The target was a PAS sensor domain-containing protein from Actinomycetes, possibly a single domain of it: MNRTIAEAALDSAEDAIITVDTTGHITSWNPAAQTVFGHSADEAIGQTLALIIPAEHRARHMAGFHHAMDSGNLTHEGRPARVIGTKADGAHIDLEMTLGVIDGENDAPSGVVAVLRRGATEPISFVP

The starting antibody Fv, numbered sequentially along each chain, was: VH: QVQLVQSGAEVKKPGASVKVSCKASGYIFTEAWYVWVRQAPGQGLEWMGDLLAYGDVTFYSENFKGRVTMTRDTSTSTVYMELSSLRSEDTAVYYCAREPFLGIDNIHWGQGTLVTVSS VL: DIQMTQSPSSLSASVGDRVTITCQASQDISSSVSWYQQKPGKAPKLLIYYTDRLADGVPSRFSGSGSGQDYTLTISSLQPEDFATYYCLQIDDDTYTFGQGTKLEIK

This is the structural model for those sequences.
């Protein structure tokens, strides 16, 4: 299959870029996401976000995600957040995440895009 | 700065109920889990439950299930913990704390509310 | 439910000493252990989260480590202001579980 412009951009990005539908299932997983998390796209696509969330916080994270999708309220959209992810080998990784809404039918959300990068040695946003 | 200000000390009789408030400021109120923890005199910390202010989702400790109710009022940026059927062993300092919903920030604690249950 | 067993229950040490406090989980956990300091009459203060990450404003003499069932808080050079009670915390899907606490007394 020939690469589209969008596919070339995703393949070339240094940041992990993943998309998730409204039910929390991973719908795309670029090569940088494989580098960051250690899962191949074949392993990740179709799985829930639980794949990369520390096991102890999965229920609370998924509850928050579902309520955000139901309300349409992504108050962190465009604002970076410090998060902890879980890699395929079980290790935790410090990340900075930004979120975007994926529009669906009639401006209803169809999902979320997450752009993730390793924590910087210098402050990027000076959160909290 | 994030601040959590709790309601004042209370004295109650066995069998009564108490409702402790926790007012948040300095942060977007709905982007957090609000955690309730108590500490009896001379004892350790005990988790009671938590509430996600976004959708009023709660998780309750089995030790308090059936006696505890946690609610919030987004218009006043306040969470509440109500404990019913009070007993003398419910005498404790009750703390609220805030954990971010989407990120890893420092947890913030309220100042504590002493509830004394005596006959 | 996961149980957290904290040891020792109390200890005394001198200024400048290296102090370690341990928590053992009743089963393997994914390193989501936090450590809190509490002084009398005060709310708990977060020191360490996710096993080894230092909270903002906490001195670098505090450190955390561990994996599986065994987690440790270390104070590399004890200071007079470090006398307090220390608690570990594990967050589960359904529950928060505190260790029973370790009282640290400075000689």
């Amino acid at each position: 299959m020939n690469r589209t412009i969008a596919e070339a951009a995703l393949d070339s990005a240094e940041d992990a870029i993943i998309t998730v539908d409204t039910t929390g299932h991973i719908t795309s997983w670029n090569p940088a996401a494989q580098t960051v998390f250690g899962h191949s796209a074949d392993e990740a696509i179709g799985q829930t976000l639980a794949l990369i969330i520390p096991a102890e916080h999965r229920a609370r994270h998924m509850a928050g995600f579902h309520h955000a999708m139901d309300s349409g309220n992504l108050t962190h959209e465009g604002r970076p957040a410090r998060v902890i992810g879980t890699k395929a080998d079980g290790a935790h990784i410090d990340l900075e995440m930004t979120l975007g809404v994926i529009d669906g039918e009639n401006d209803a959300p169809s999902g979320v895009v997450a752009v993730l990068r390793r924590g910087a040695t210098e402050p990027i946003s000076f959160v909290p | 700065q994030v601040q959590l200000v709790q309601s004042g000390a209370e004295v109650k009789k066995p069998g009564a109920s108490v409702k402790v408030s926790c007012k948040a400021s300095g942060y977007i109120f709905t982007e957090a889990w609000y955690v309730w923890v108590r500490q009896a005199p001379g004892q350790g910390l005990e988790w009671m439950g938590d509430l996600l202010a976004y959708g009023d989702v709660t998780f309750y400790s089995e030790n308090f299930k059936g006696r505890v109710t946690m609610t919030r009022d987004t218009s006043t940026s306040t969470v509440y913990m109500e404990l019913s059927s009070l007993r003398s062993e419910d005498t404790a300092v009750y703390y609220c704390a805030r954990e971010p919903f989407l990120g890893i920030d420092n947890i913030h604690w309220g100042q504590g509310t002493l509830v004394t249950v005596s006959s | 439910d996961i149980q957290m067993t904290q040891s020792p229950s109390s200890l005394s040490a001198s200024v400048g000493d290296r102090v370690t406090i341990t928590c053992q989980a009743s089963q393997d956990i994914s390193s989501s252990v936090s450590w809190y300091q509490q002084k009398p009459g005060k709310a708990p203060k977060l020191l360490i989260y996710y096993t080894d990450r230092l909270a903002d404003g906490v001195p670098s003499r505090f450190s955390g480590s561990g994996s599986g069932q065994d987690y440790t808080l270390t104070i590399s050079s004890l200071q007079p202001e470090d006398f307090a009670t220390y608690y570990c915390l594990q967050i589960d899907d359904d529950t928060y579980t505190f260790g029973q606490g370790t009282k640290l007394e400075i000689k």

No experiment stands behind these structures or binding outcomes; all are computed predictions.

## Mutant 1

With heavy I104V + heavy N106E + light Y50H + light Y96R, predicted affinity increased. Heavy N106 in CDR-H3 had no stable partner, whereas the longer, charged glutamate formed a salt bridge with target R79, a plausible source of the gain. Heavy V104 kept its backbone hydrogen bond to target R82, and light H50 hydrogen-bonded to target H92 instead of H57. Light R96 put a positive charge beside the target's positive R60, so not every change necessarily helped. This became the working design.

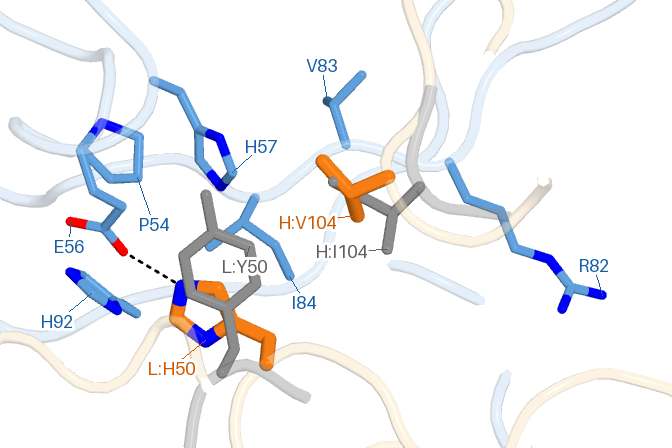
Light Y50H and heavy I104V near target H57, R82, I84 and H92, with old side chains gray, new ones orange and target residues blue. The close-ups each come from a single predicted structure, whose polar contacts are dashed; the discussion ignores those that don't recur across predictions.

## Mutant 2

The modelled grip of heavy P100G + light I91V was far looser, and the working design stayed. Light V91 settled against target E56, while heavy position 100 had no steady contact before or after. Replacing rigid proline with flexible glycine may have loosened CDR-H3, where neighbouring heavy F101 lost target L74.

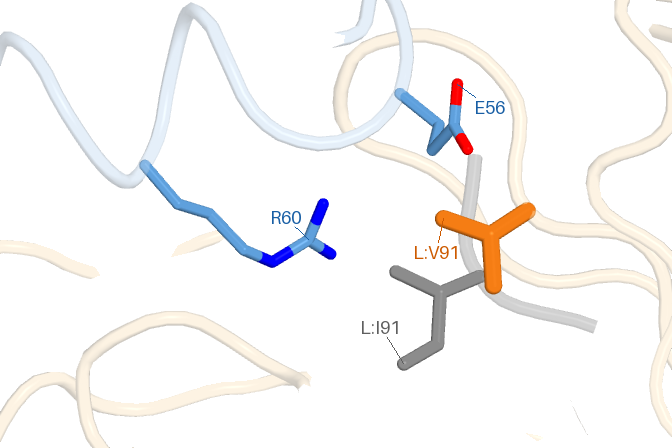
Light I91V beside target E56 and R60.

## Mutant 3

Modelling suggested that heavy F59R + heavy G103T + light D93Q + light R96K hindered recognition. Heavy F59 had rested against target R60, and light D93 had hydrogen-bonded to target A59 and R60; neither replacement held this helix. Heavy T103 met target A81 and light K96 removed the close positive pairing with target R60, apparently without compensating. The changes were dropped.

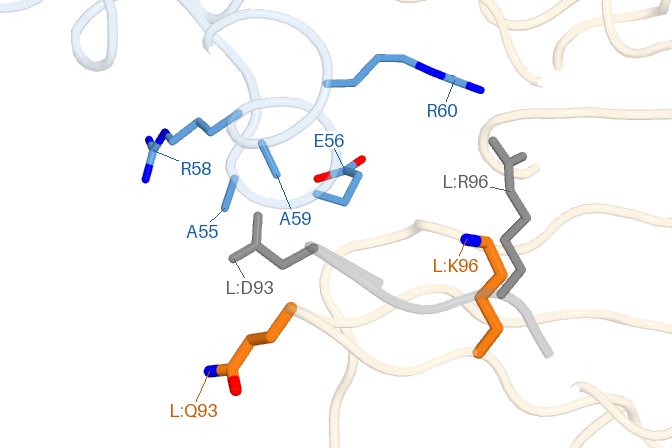
Light D93Q and light R96K near target E56, A59 and R60.

## Mutant 4

With heavy F59Y + light R53G, expected affinity rose greatly. The tyrosine lay against target R60 as phenylalanine had, and the glycine gave up a CDR-L2 salt bridge to target D94, so the local contacts did not explain the gain. A subtle resettling might: backbone hydrogen bonds appeared from heavy I28 to target E77 and from heavy G103 to target R82, and heavy E31 reached target L74. Both changes entered the working design.

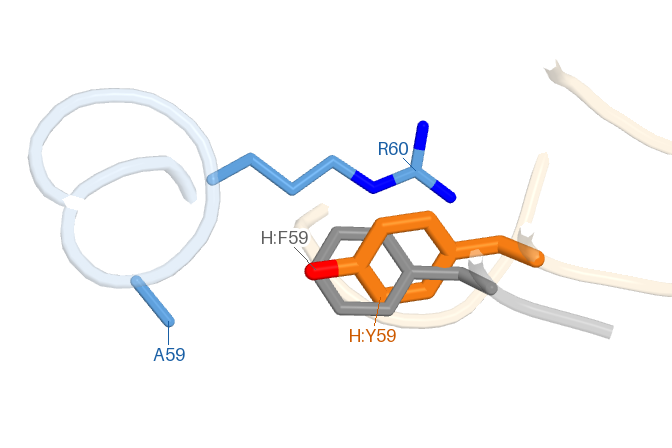
Heavy F59Y beside target A59 and R60.

## Mutant 5

Heavy P100N + light Y49G was predicted to hold the target far more loosely and was set aside. Although a framework residue, light Y49 had both leaned on and hydrogen-bonded to target R82, and glycine did neither. Heavy N100 found no partner, and heavy F101 lost target H61. Either change could have been responsible.

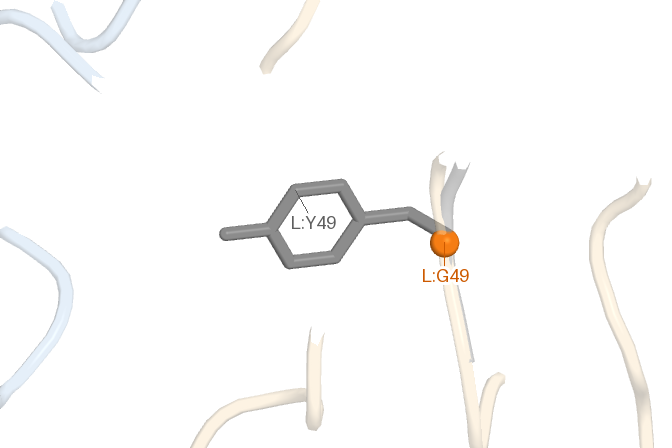
Light Y49G, with the previous binder overlaid on the new pose and no target residue near enough to draw.

## Mutant 6

The model indicated that heavy E31D + heavy L102F greatly hindered recognition. Heavy E31 in CDR-H1 had touched target L74 and hydrogen-bonded to T75 and H76 in the same loop. Aspartate, one carbon shorter, merely rested on target T75. Heavy F102 retained target M97 and L99 but also let go of L74 and H76, suggesting that releasing this loop was costly. Neither change was kept.

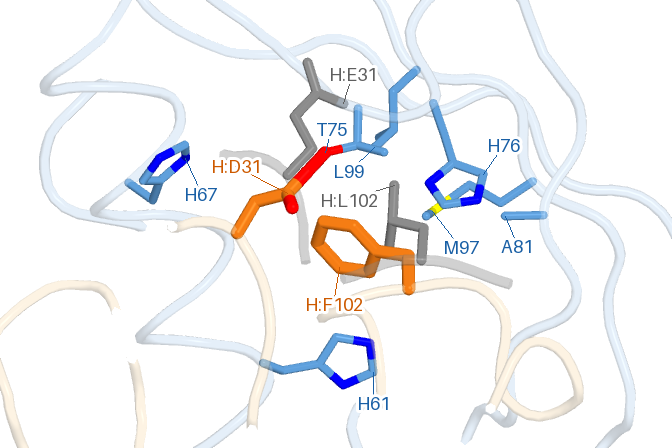
Heavy L102F and heavy E31D among target H61, T75, H76, M97 and L99.

## Mutant 7

With heavy F101Y + light G53R, predicted affinity fell sharply. Heavy F101 had nestled among target H61, G64, F65 and L74, but tyrosine kept only G64, perhaps because its hydroxyl suited this largely nonpolar site poorly. Light R53 recovered its salt bridge to target D94, while the contacts gained elsewhere in mutant 4 vanished, so the restored arginine may also have contributed. The working design stood.

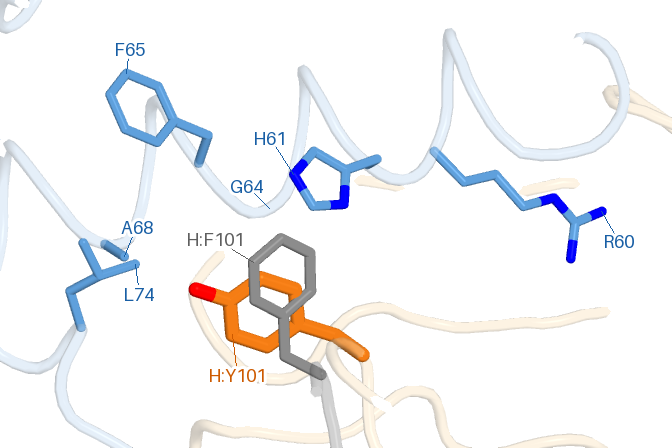
Heavy F101Y near target H61, G64, F65 and L74.

## Mutant 8

The computed grip of heavy E31D + heavy Y59F + heavy F101Y + heavy E106D was much weaker. Both aspartates preserved charge but apparently lacked reach: heavy D31 only grazed target T75, and heavy D106 lost target H76 and R79. Heavy Y101 again held only target G64, while heavy F59 still met target R60. Nothing was carried forward.

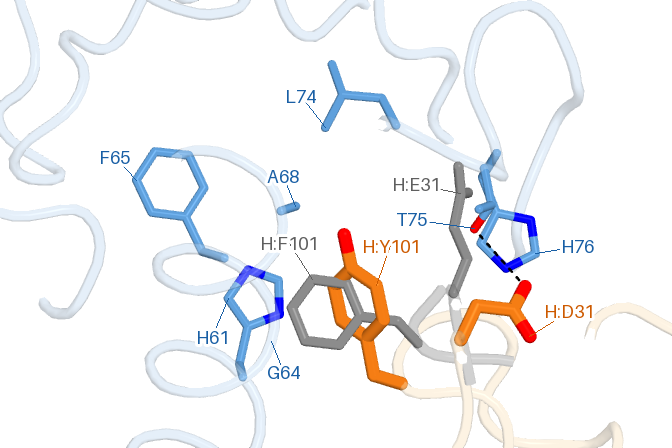
Heavy F101Y and heavy E31D near target G64, F65, L74, T75 and H76.

## Mutant 9

Modelling suggested that heavy G103S + heavy V104D + heavy D105Y + light S30M impaired recognition, and the mutant was discarded. Heavy S103 still bonded to target R82, heavy D104 added hydrogen bonds to target H57 and H61, and heavy Y105 spread across target R82 to I84 and D94. Light M30, however, lost the backbone bond to target H92. New contacts can carry a cost: stripping water from an aspartate beside the target's nonpolar V83 and I84 may have outweighed them.

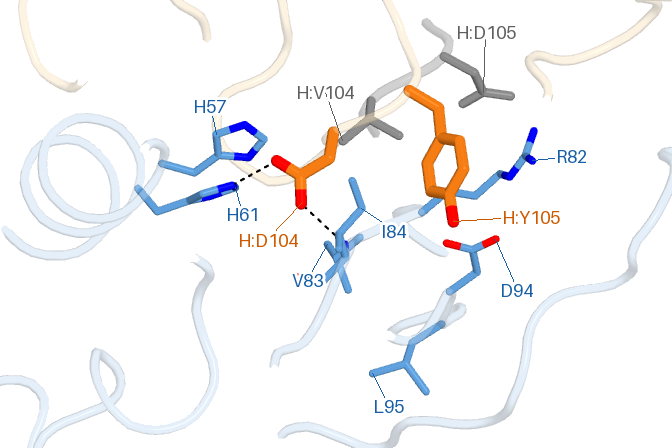
Heavy V104D and heavy D105Y near target H57, H61, R82, I84 and D94.

## Mutant 10

With heavy Y54F + heavy L102F, expected affinity decreased. Lacking the hydroxyl, heavy F54 in CDR-H2 kept target H67 and A68 but lost S71 and the hydrogen bond to the N73 backbone. Heavy F102 again gained target V83 while losing L74 and H76. Both changes thus withdrew contacts from the same target loop, and neither was retained.

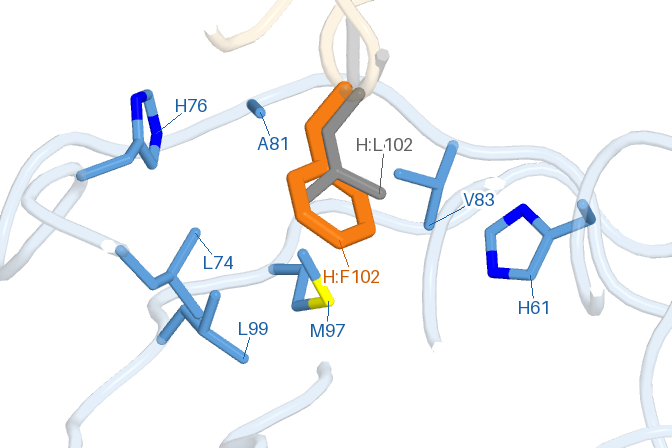
Heavy L102F among target L74, H76, V83, M97 and L99.

## Mutant 11

The predicted hold of heavy E31D + heavy L102I + light Y49R + light R96H was far looser, leaving the working design in place. The mutant could not be positioned reliably, so no new contacts could explain the result. Previously, heavy E31 and L102 had held the target loop around H76, and light Y49 had engaged target R82, which an arginine might repel.

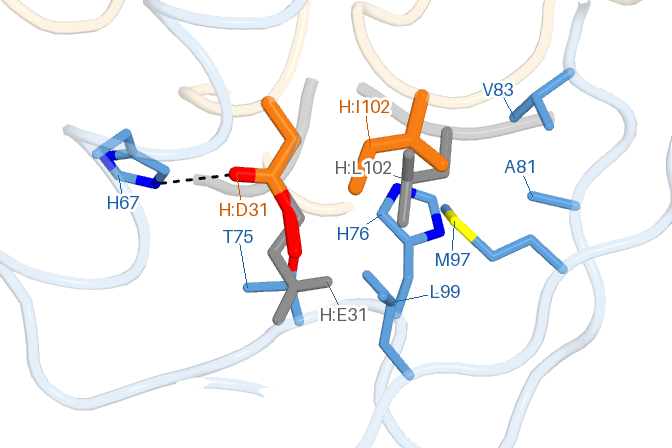
Heavy L102I and heavy E31D with target T75, H76, M97 and L99.

## Mutant 12

The model indicated that heavy I28F + heavy D105P + light S32A + light H50K severely hindered recognition. The original residues had contacted target E77, R82, H57 and the I84/H92 pair, respectively. Proline might have distorted the CDR-H3 backbone beside target R82, but without a trustworthy pose this remained a guess. The changes were rejected.

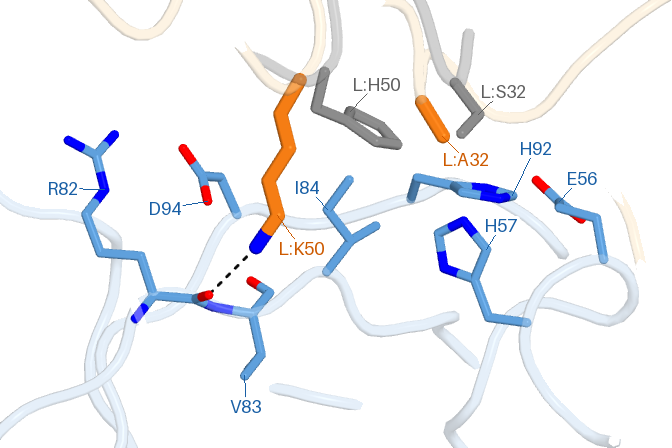
Light H50K and light S32A with target E56, H57, I84 and H92.

## Mutant 13

With heavy Y59P + light D52P + light D56E + light D93N, computed affinity dropped steeply. Heavy P59 only brushed target R60, where the aromatic ring had rested. Light N93 rearranged its hydrogen bonds and no longer lay against target H57 or R60. Light positions 52 and 56 had no stable contacts either way, although a proline could have reshaped CDR-L2. The working design was unchanged.

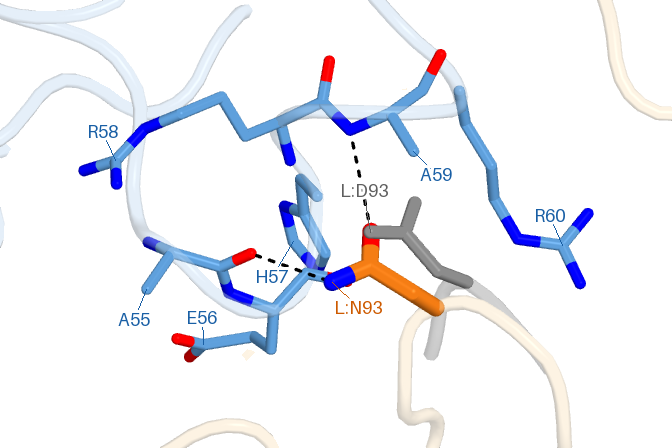
Light D93N alongside target A55 through R60.

## Mutant 14

Heavy G26P + heavy Y27R + heavy L52I + heavy G55K had a far weaker modelled grip and was not adopted. Heavy R27 made a salt bridge with target E77, but the binder shifted: heavy I52 met target A63 instead of H67, and heavy E31 lost its hydrogen bonds to target T75. Glycine allows backbone shapes that other residues resist, so replacing both glycines may have altered the loops.

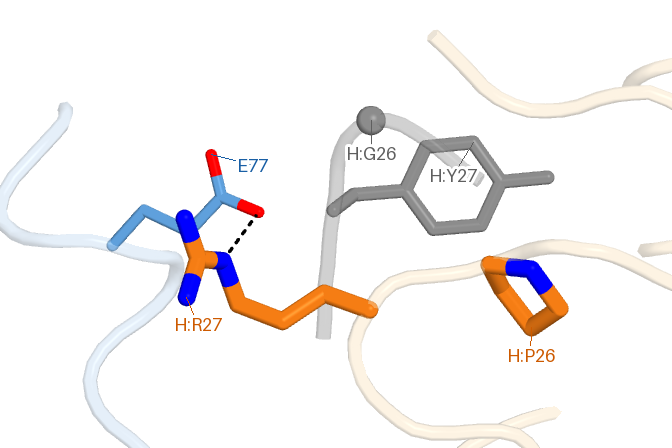
Heavy Y27R and heavy G26P near target E77.

## Mutant 15

Modelling suggested that heavy D50E + heavy V104I + heavy E106R + light D92N strongly impaired recognition. Heavy E50 and I104 preserved the main bonds at their positions, and light N92 exchanged contact with target E56 for a backbone bond to R60. The likeliest culprit was the charge reversal at heavy 106, which removed the links to target H76 and the positive R79. These changes were dropped.

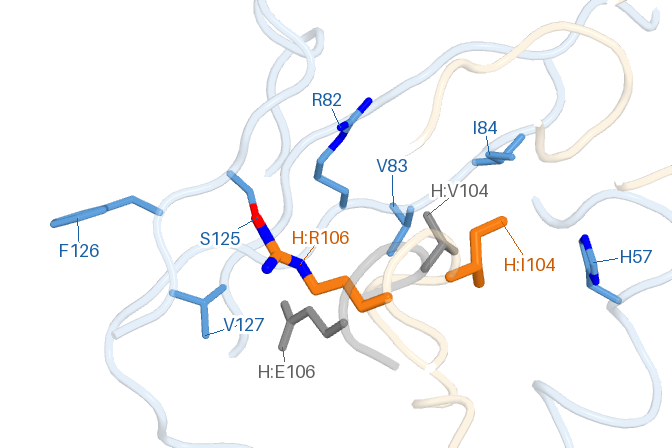
Heavy E106R and heavy V104I with target H57, R82, I84 and F126.

## What the predictions favored

The best design was mutant 4, predicted to bind far better than the start and modelled with a confident interface. It carried heavy F59Y + heavy I104V + heavy N106E + light Y50H + light R53G + light Y96R.

Its sequence was: VH: QVQLVQSGAEVKKPGASVKVSCKASGYIFTEAWYVWVRQAPGQGLEWMGDLLAYGDVTYYSENFKGRVTMTRDTSTSTVYMELSSLRSEDTAVYYCAREPFLGVDEIHWGQGTLVTVSS VL: DIQMTQSPSSLSASVGDRVTITCQASQDISSSVSWYQQKPGKAPKLLIYHTDGLADGVPSRFSGSGSGQDYTLTISSLQPEDFATYYCLQIDDDTRTFGQGTKLEIK

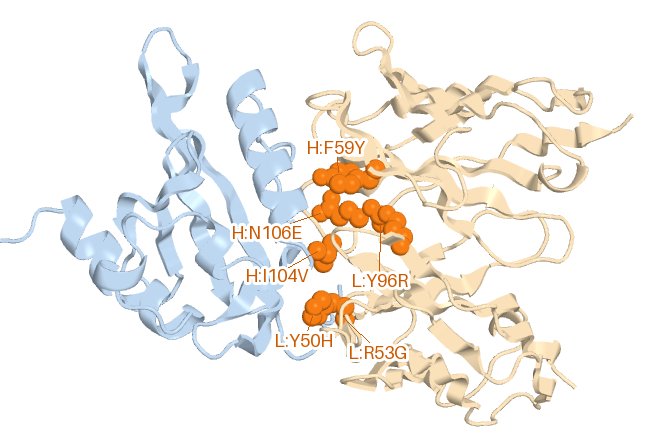
The final complex, with the target pale blue, the binder pale orange and side chains that differ from the start as orange spheres.

Because changes always came in groups, preferences at single positions remained inferences. Along the target's N73 to R79 loop, the predictions favored long acidic side chains at heavy 31 and 106 and a tyrosine at heavy 54. The nonpolar surface around target F65, L74, M97 and L99 suited phenylalanine at heavy 101 and leucine at heavy 102.

The target strand at R82 paired with the backbone of heavy G103 and the small, nonpolar heavy V104, flanked by light Y49 and H50. Around target R60, the favored residues were an acid at heavy 50, aromatic rings at heavy 33 and 59, and aspartate at light 93. The salt bridge from light 53 appeared dispensable.

The predictions disfavored mutants that shortened the glutamates at heavy 31 or 106, reversed the latter's charge, enlarged heavy 101 or 102, put a charge at heavy 104, removed the ring at light 49 or heavy 59, replaced heavy P100, or introduced new prolines into the binding loops.